# Side-chain changes in a minibinder against putative aminotransferase A

The surface this binder covers on putative aminotransferase A, from Eubacteriales, is made up of a valine-rich loop, neighbouring strands that carry aromatic side chains, and the helices and loops around them. The 92-residue minibinder lies across it with an extended N-terminal loop and several helices. All structures and binding outcomes here are predicted by computation, and none is measured.

Target sequence: MPYQYAALEALTGPQDFNHYMVEQYCIRRDTLVERINKIPGLSCKAPRGTFYSFVNIKGTHKTSDEFAHDLLDKKQVVVVPGTAFGPGGEGYIRISYATSLEQIQKGMDLIEEYVKEYCK

Starting binder: GPPRLVLLMSLDFPGLGDFRAAWNAPPTPAETREMRSGGVLRPSRRELLRIHERQRERFRRLARDPAYSAAARRGYATMAEYMDRVVRVLRR

This is the structural model for those sequences.
């Protein structure tokens, strides 16, 4: 964040809430991206201005529907199968990080377990 | 007992059936509310069941609505089927 933008936020009272939101957005986004890219078979790019990421799962050799349904069944983690967004979404799942950091970290732990246990 | 559900999903996303539109779509009001709340309020298992049952029926209706393109209707059908699976997990 440019220092001029941060300085402007510090000078106005309502900016404290906006600053908190921006900080939470960055922490949650960076946590998701970092954790996903360390799981073998998964990758994602840092999202730009969204509260979600399309995660590439092609390295697991599962389809989007297989991955999303099986993850739900085995680990009770809810994501969106990429095919909900059309045929171009095959090979992806969509993960929202518009939730608590605690839930994001737990979700990442469970996804990592799922991939290690079920994706060979 | 049944494990707790980890929700990494929002349902108010435009662009179902249109992958290019979905890739960079701005946050929905529901996603913005969740980001602001930090996930402090967690619905009960019973409330989650009702929410997902309602969403399943909503997506089933949208999947049959001729006002939407075939691609959008297929995306709604995909979501309805997925919601049905979420309901089944919540009932275990």
């Amino acid at each position: 964040m440019p220092y001029q933008y941060a300085a402007l936020e510090a000078l106005t009272g309502p900016q404290d809430f906006n600053h908190y939101m921006v900080e939470q957005y960055c922490i949650r986004r960076d946590t998701l991206v970092e954790r996903i890219n360390k799981i073998p078979g998964l990758s994602c790019k840092a999202p730009r201005g969204t509260f979600y990421s399309f995660v590439n799962i092609k390295g697991t050799h599962k389809t989007s529907d297989e991955f999303a349904h099986d993850l739900l069944d085995k680990k009770q983690v809810v994501v969106v199968p990429g095919t909900a967004f059309g045929p171009g979404g095959e090979g992806y799942i969509r993960i929202s990080y518009a939730t608590s950091l605690e839930q994001i970290q737990k979700g990442m732990d469970l996804i990592e377990e799922y991939v290690k246990e079920y994706c060979k | 007992g049944p494990p707790r559900l980890v929700l990494l999903m929002s349902l108010d996303f435009p662009g179902l059936g249109d992958f290019r539109a979905a890739w960079n779509a701005p946050p929905t009001p529901a996603e913005t509310r969740e980001m602001r709340s930090g996930g402090v309020l967690r619905p009960s298992r019973r409330e989650l069941l009702r929410i997902h049952e309602r969403q399943r029926e909503r997506f089933r209706r949208l999947a049959r609505d001729p006002a939407y393109s075939a691609a959008a209707r297929r995306g709604y059908a995909t979501m309805a089927e997925y919601m049905d699976r979420v309901v089944r997990v919540l009932r275990r």

Each step makes a pair of changes to the parent, the best design up to that point. Changes always refer to binder residues.

## Step 1: L8V/R42Q

Binder L8, in the N-terminal loop, rests against target V77, V79 and I95 and forms backbone hydrogen bonds with target V78 and S96. Binder R42, in a later loop, only grazes target Q103. The pair is predicted to be strongly deleterious, and the starting design remains the parent.

V8 keeps just a faint contact with target V78, while Q42 is as peripheral as the arginine. Elsewhere, binder E31 loses its salt bridge to target R94, and binder M35 its hydrogen bond to target R28. A short, β-branched valine may be unable to fill the leucine's hydrophobic site, although R42Q could contribute.

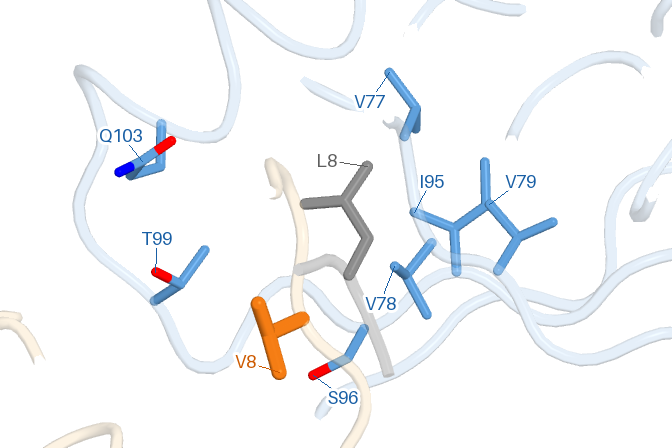
L8V near target V77, V78, V79, I95 and S96, with the old side chain in gray, the new one in orange and target residues in blue. In every panel, a dashed line is a polar contact in that particular model; the text follows the consensus of the predictions, so the two can differ.

## Step 2: L8K/R42L

The same positions change: L8, seated among target V77, V79 and I95, and R42, at the fringe by target Q103. The predicted effect is strongly negative, so the parent stays.

The variant cannot be placed reliably on the target, which leaves its contacts unknown. Bringing a charged lysine among aliphatic side chains is a plausible cost.

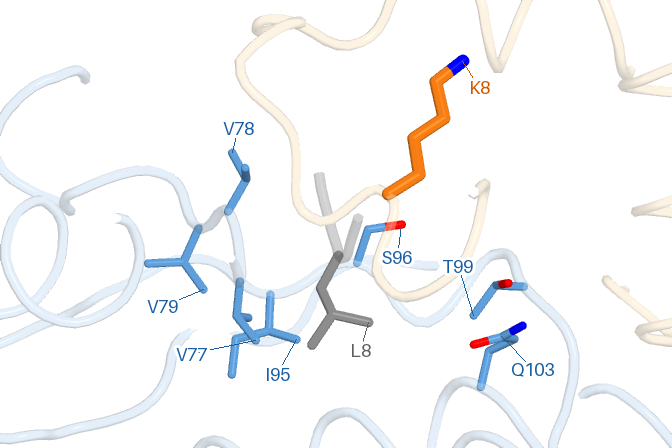
L8K beside target V77, V78, V79, I95 and S96.

## Step 3: L8T/R92K

Threonine replaces L8 in its hydrophobic site, and lysine replaces binder R92, the C-terminal residue that forms a salt bridge with target D73. Together they are predicted to be strongly deleterious and are dropped.

No dependable binding mode emerges. R92K conserves the charge, whereas threonine is shorter and more polar than leucine, making position 8 the likelier cause.

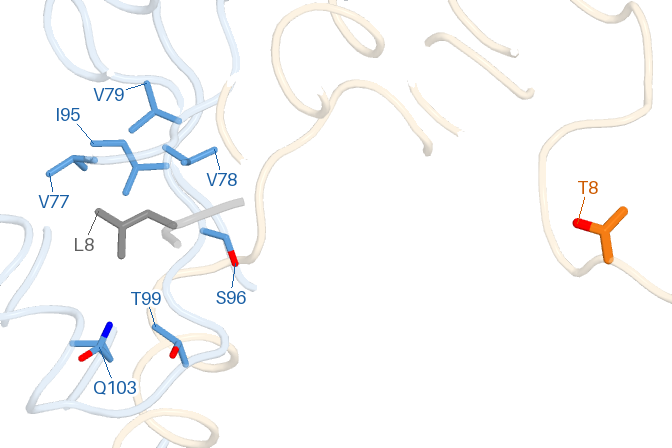
L8T with target V77, V78, V79, I95 and S96, the variant laid onto the parent's pose.

## Step 4: R4Y/L16W

Both positions lie in the N-terminal loop, where R4 brushes target Q76 and L16 leans on target F85. The predicted effect is large and negative, and neither change is kept.

The binder's position becomes uncertain. Tryptophan may be too bulky beside target F85, but its effect cannot be separated from that of the tyrosine.

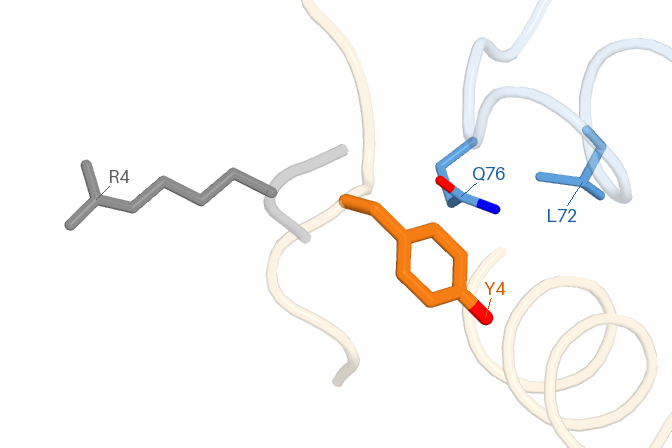
R4Y near target L72 and Q76.

## Step 5: L7Q/Y82N

Binder L7 touches target V78. Binder Y82, in helix 4, contacts target A68, H69, L72, V78, V79 and P81 and hydrogen-bonds to the V79 backbone. This combination is predicted to be strongly deleterious, leaving the parent in place.

There is no trustworthy model of the complex. Both changes put polar amides where nonpolar surface met the target, and asparagine is probably too short to reproduce either the tyrosine's packing or its hydrogen bond.

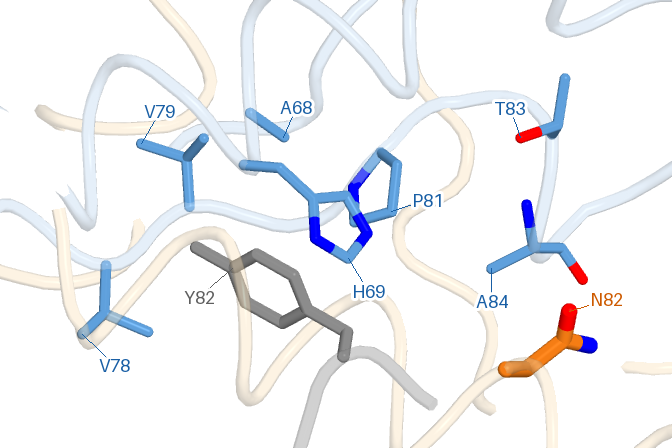
Y82N with target A68, H69, V78, V79, P81, T83 and A84, the variant superimposed on the parent's pose.

## Step 6: L8M/R85Q

Methionine takes the place of L8 against target V77, V79 and I95. Glutamine replaces binder R85, which lies along target L72 from helix 4. The predicted effect is strongly negative, and the pair is set aside.

The docking is too uncertain to read contacts from. Methionine is hydrophobic, so the site may need leucine's particular shape. That would fit the valine, lysine and threonine variants too, although each carries a second change.

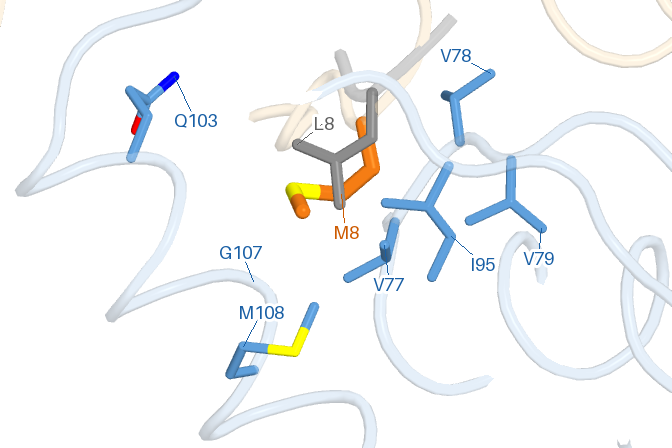
L8M among target V77, V78, V79, I95, Q103, G107 and M108.

## Step 7: F13H/T78V

Binder F13, in the N-terminal loop, lies against target F85 and R94, and binder T78 in helix 4 meets target A84. The changes are predicted to be strongly deleterious and are not carried forward.

The prediction does not settle on a placement. Histidine makes the ring more polar and valine removes a hydroxyl, but there are no contacts to show which matters.

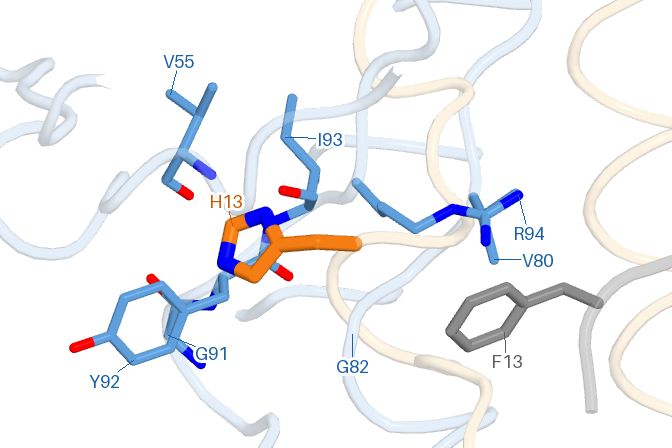
F13H near target V80, G82, Y92 and R94, the variant overlaid on the parent's pose.

## Step 8: D18E/M35G

Binder D18, just before helix 1, makes a backbone hydrogen bond with target F85. Binder M35 in helix 2 nestles among target Y25, R28, F51, Y97 and A98, and its backbone hydrogen-bonds to R28. The predicted effect is strongly negative, so the parent is unchanged.

No reliable complex is obtained. D18E preserves the charge, while glycine removes a well-surrounded side chain and tends to destabilize helices, so M35G is the more probable source.

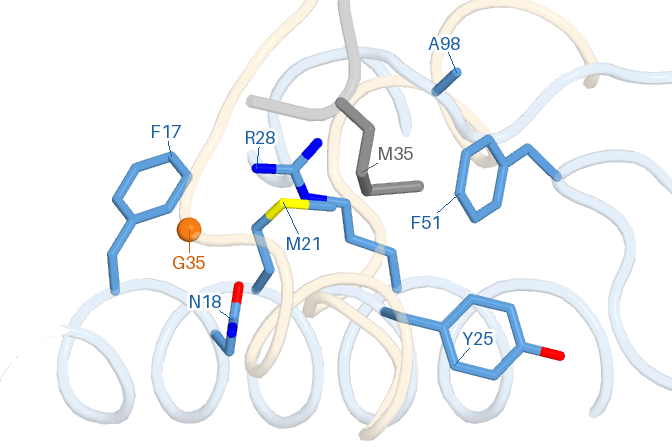
M35G with target M21, Y25, R28, F51 and A98, the variant laid onto the parent's pose.

## Step 9: L16P/N24S

Binder L16 contacts target F85 from the loop, and N24 in helix 1 only skims target T50 and Y52. The pair is predicted to be beneficial and becomes the new parent.

P16 touches target A84 as well as F85, while S24 stays marginal. Binder E31 gains contact with target A98, but binder D18 and F19 lose their backbone hydrogen bonds with target F85, and F19 leaves target F54. These mixed shifts do not clearly explain the gain. Proline may stiffen the loop and fit where tryptophan would crowd it, though N24S may also help.

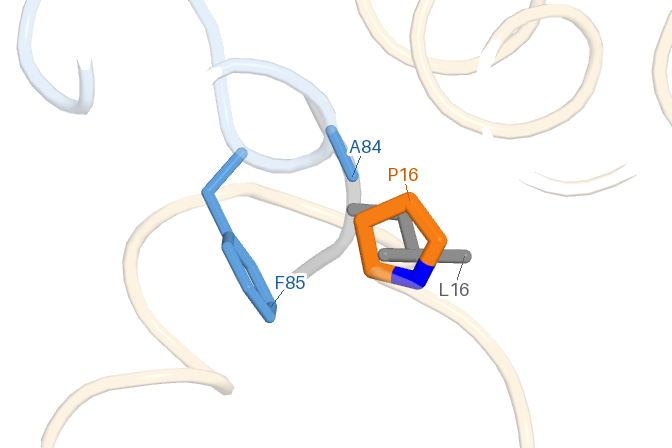
L16P beside target A84 and F85.

## Step 10: S10P/G15E

In the N-terminal loop, S10 makes slight contact with target S96, and G15 has no persistent partner on the target. The predicted effect is positive, and both changes join L16P/N24S in the parent.

P10 lightly touches target R94 and S96, and E15 makes no lasting contact. Binder F19 now engages target F54 and Y92 and recovers its backbone hydrogen bond with target F85. Binder A25 loses a hydrogen bond to target Y52, and binder E31 leaves target A98. Adding a proline and removing a glycine both restrict the backbone, so the benefit may come indirectly from a better-organized loop.

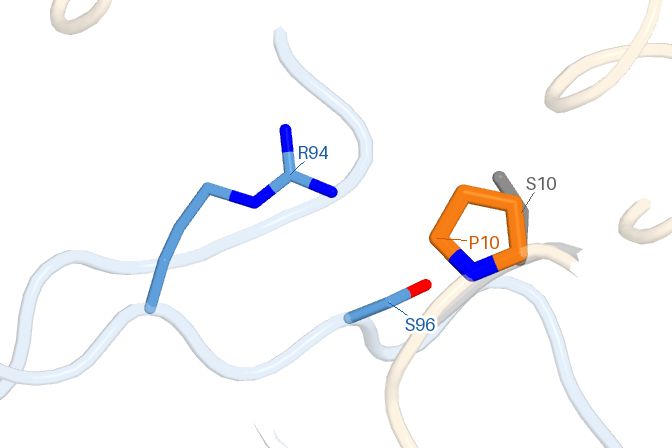
S10P near target R94 and S96.

## Step 11: P3S/M9I

Near the binder's N-terminus, P3 sits against target Q76, and M9 against target V78 and V80. These changes are predicted to be deleterious, and the step 10 design remains the parent.

I9 retains both valine contacts, but S3 no longer holds to the target. Binder G38 loses a backbone hydrogen bond with target S100, and binder R92 its salt bridge with target D73. A looser N-terminus is one explanation, and β-branching at position 9 is another.

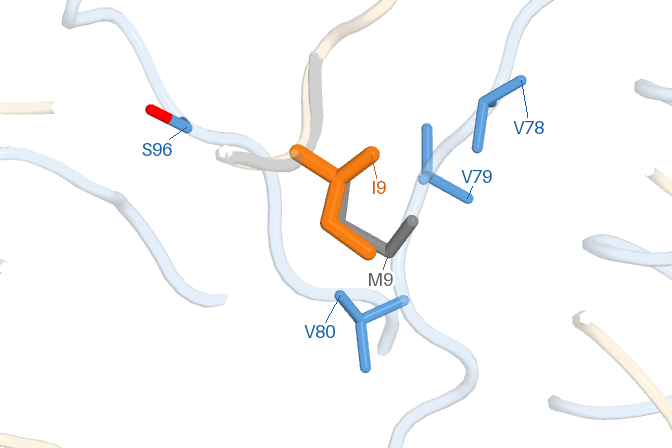
M9I with target V78, V79, V80 and S96.

## Step 12: W23Q/E34Q

Binder W23 in helix 1 touches target F54, and E34 in helix 2 touches target A98. The pair is predicted to be neutral and is not adopted.

Q23 still reaches target F54, Q34 draws back from target A98, and binder M35 loses its hydrogen bond to target R28. Neither the large ring nor the negative charge appears essential here.

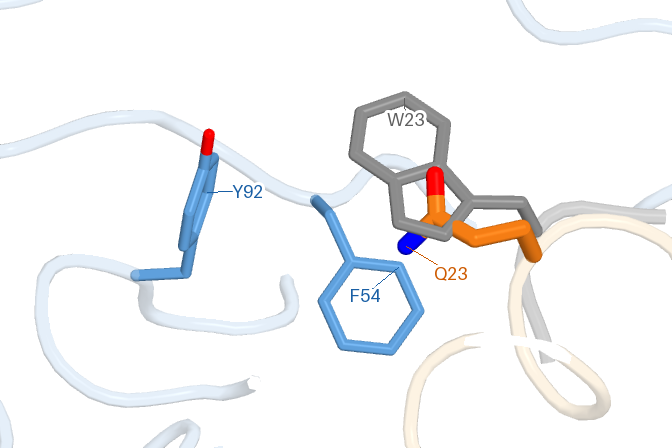
W23Q beside target F54 and Y92.

## Step 13: F13Y/R36Y

In this parent, F13 contacts target V80, F85 and R94, while R36 in helix 2 lies against target F17. The predicted effect is strongly negative, and the parent stands.

Y36 reaches target F17 and M21, but Y13 leaves the phenylalanine's site and only grazes target V78. Binder L8, M9 and A25 gain contacts, whereas binder P16 loses target F85 and binder G38 its hydrogen bond with target S100. The added hydroxyl at position 13 may force an unfavorable loop rearrangement, though R36Y is not excluded.

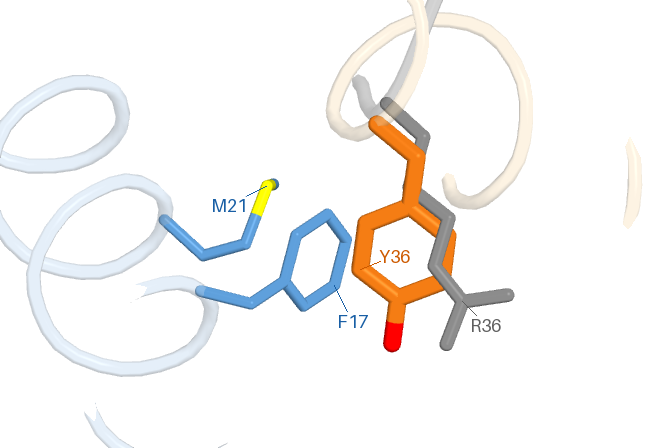
R36Y with target F17 and M21.

## Step 14: F13A/P27Y

Alanine replaces F13 against target V80, F85 and R94. Tyrosine replaces binder P27, which touches target F51 from the loop between helices 1 and 2. The result is predicted to be strongly deleterious, and both are discarded.

A13 has no stable contact, and binder P14 takes over its former partners as binder P16 loses target F85. Y27 spreads across target G49, T50 and F51. The broader contact does not rescue the design, perhaps because both changes disturb loop geometry.

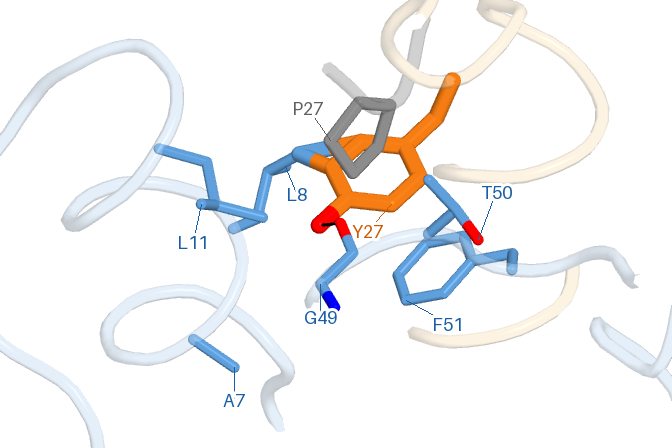
P27Y near target G49, T50 and F51.

## Step 15: F13P/T78I

F13, with the same target partners, becomes proline. Binder T78, which here meets target P81, T83 and A84, becomes isoleucine. The predicted effect is neutral, so the parent is retained.

P13 makes no steady contact, and I78 keeps target T83 and A84. Binder P14 moves onto target F85 as P16 leaves it, and binder M9 gains a backbone hydrogen bond with target V78. The ring at position 13 is therefore dispensable in this combination. Proline may support an alternative loop shape that histidine, tyrosine and alanine do not, or I78 may offset a loss.

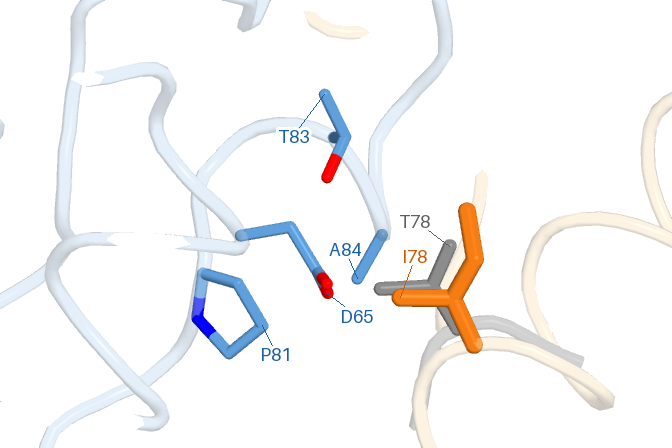
T78I with target D65, P81, T83 and A84, the variant's side chain shown beside the old one.

## Step 16: V6N/E31Y

Binder V6 forms backbone hydrogen bonds with target Q76 and V78 and contacts target V77 and K106. Binder E31, in helix 2, touches target F51 and forms a salt bridge with target R94. The pair is predicted to be strongly deleterious and is not kept.

N6 preserves the backbone bonds and adds hydrogen bonding to target Q103, but loses target K106. Y31 contacts target F51, Y52 and A98 and hydrogen-bonds to R94, while binder F13 loses its contact with R94. The new hydrogen bonds probably fail to repay the loss of a charge pair and the desolvation of an amide beside target V77.

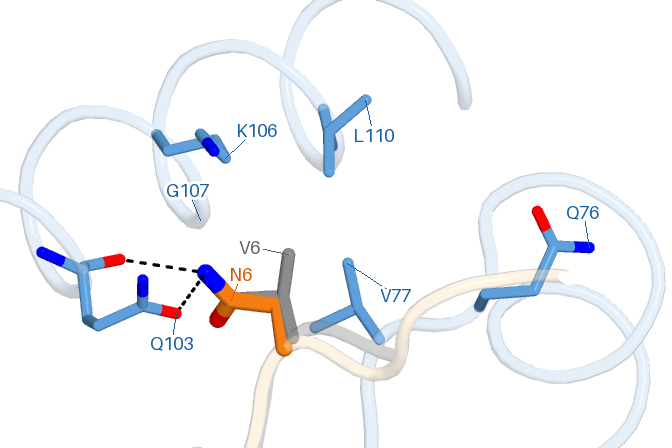
V6N near target Q76, V77, Q103 and K106.

## The best design overall

The step 10 design, carrying S10P/G15E/L16P/N24S, is predicted to bind better than the start, and its interface is modelled with confidence.

Final binder: GPPRLVLLMPLDFPEPGDFRAAWSAPPTPAETREMRSGGVLRPSRRELLRIHERQRERFRRLARDPAYSAAARRGYATMAEYMDRVVRVLRR

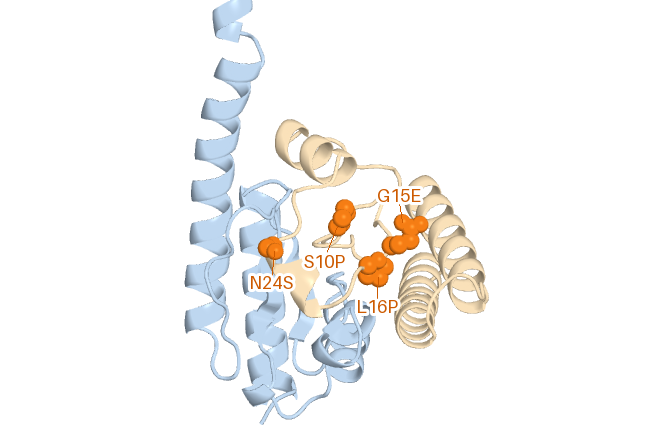
The whole final complex, with the target in pale blue, the binder in pale orange and the side chains that differ from the start as orange spheres.

## What this target wants from a binder

The predictions favor an extended binder segment that pairs its backbone with target Q76, V78 and S96 and presents hydrophobic side chains at positions 6 to 9. Leucine is favored at position 8, against target V77 and I95: every variant with a shorter, charged or more flexible residue there fares much worse. Because all changes come in pairs, such preferences for single positions remain inferences.

Around this segment, the models favor a tyrosine at binder position 82 spanning target A68, H69, L72 and P81, and a methionine at position 35 among target M21, F51, Y97 and A98. Binder F19, which is never varied, covers target F54, F85 and Y92. An acidic residue at binder position 31 complements target R94, and basic residues at 85 and 92 complement target D73.

The N-terminal loop appears to benefit from restraint, with prolines at 10 and 16 and glutamate in place of glycine at 15. Phenylalanine suits position 13, although proline is tolerated together with T78I, and positions 23 and 34 accept glutamine. The predictions argue against shrinking the hydrophobic anchors or making them polar, and against adding bulky aromatics merely to gain contacts.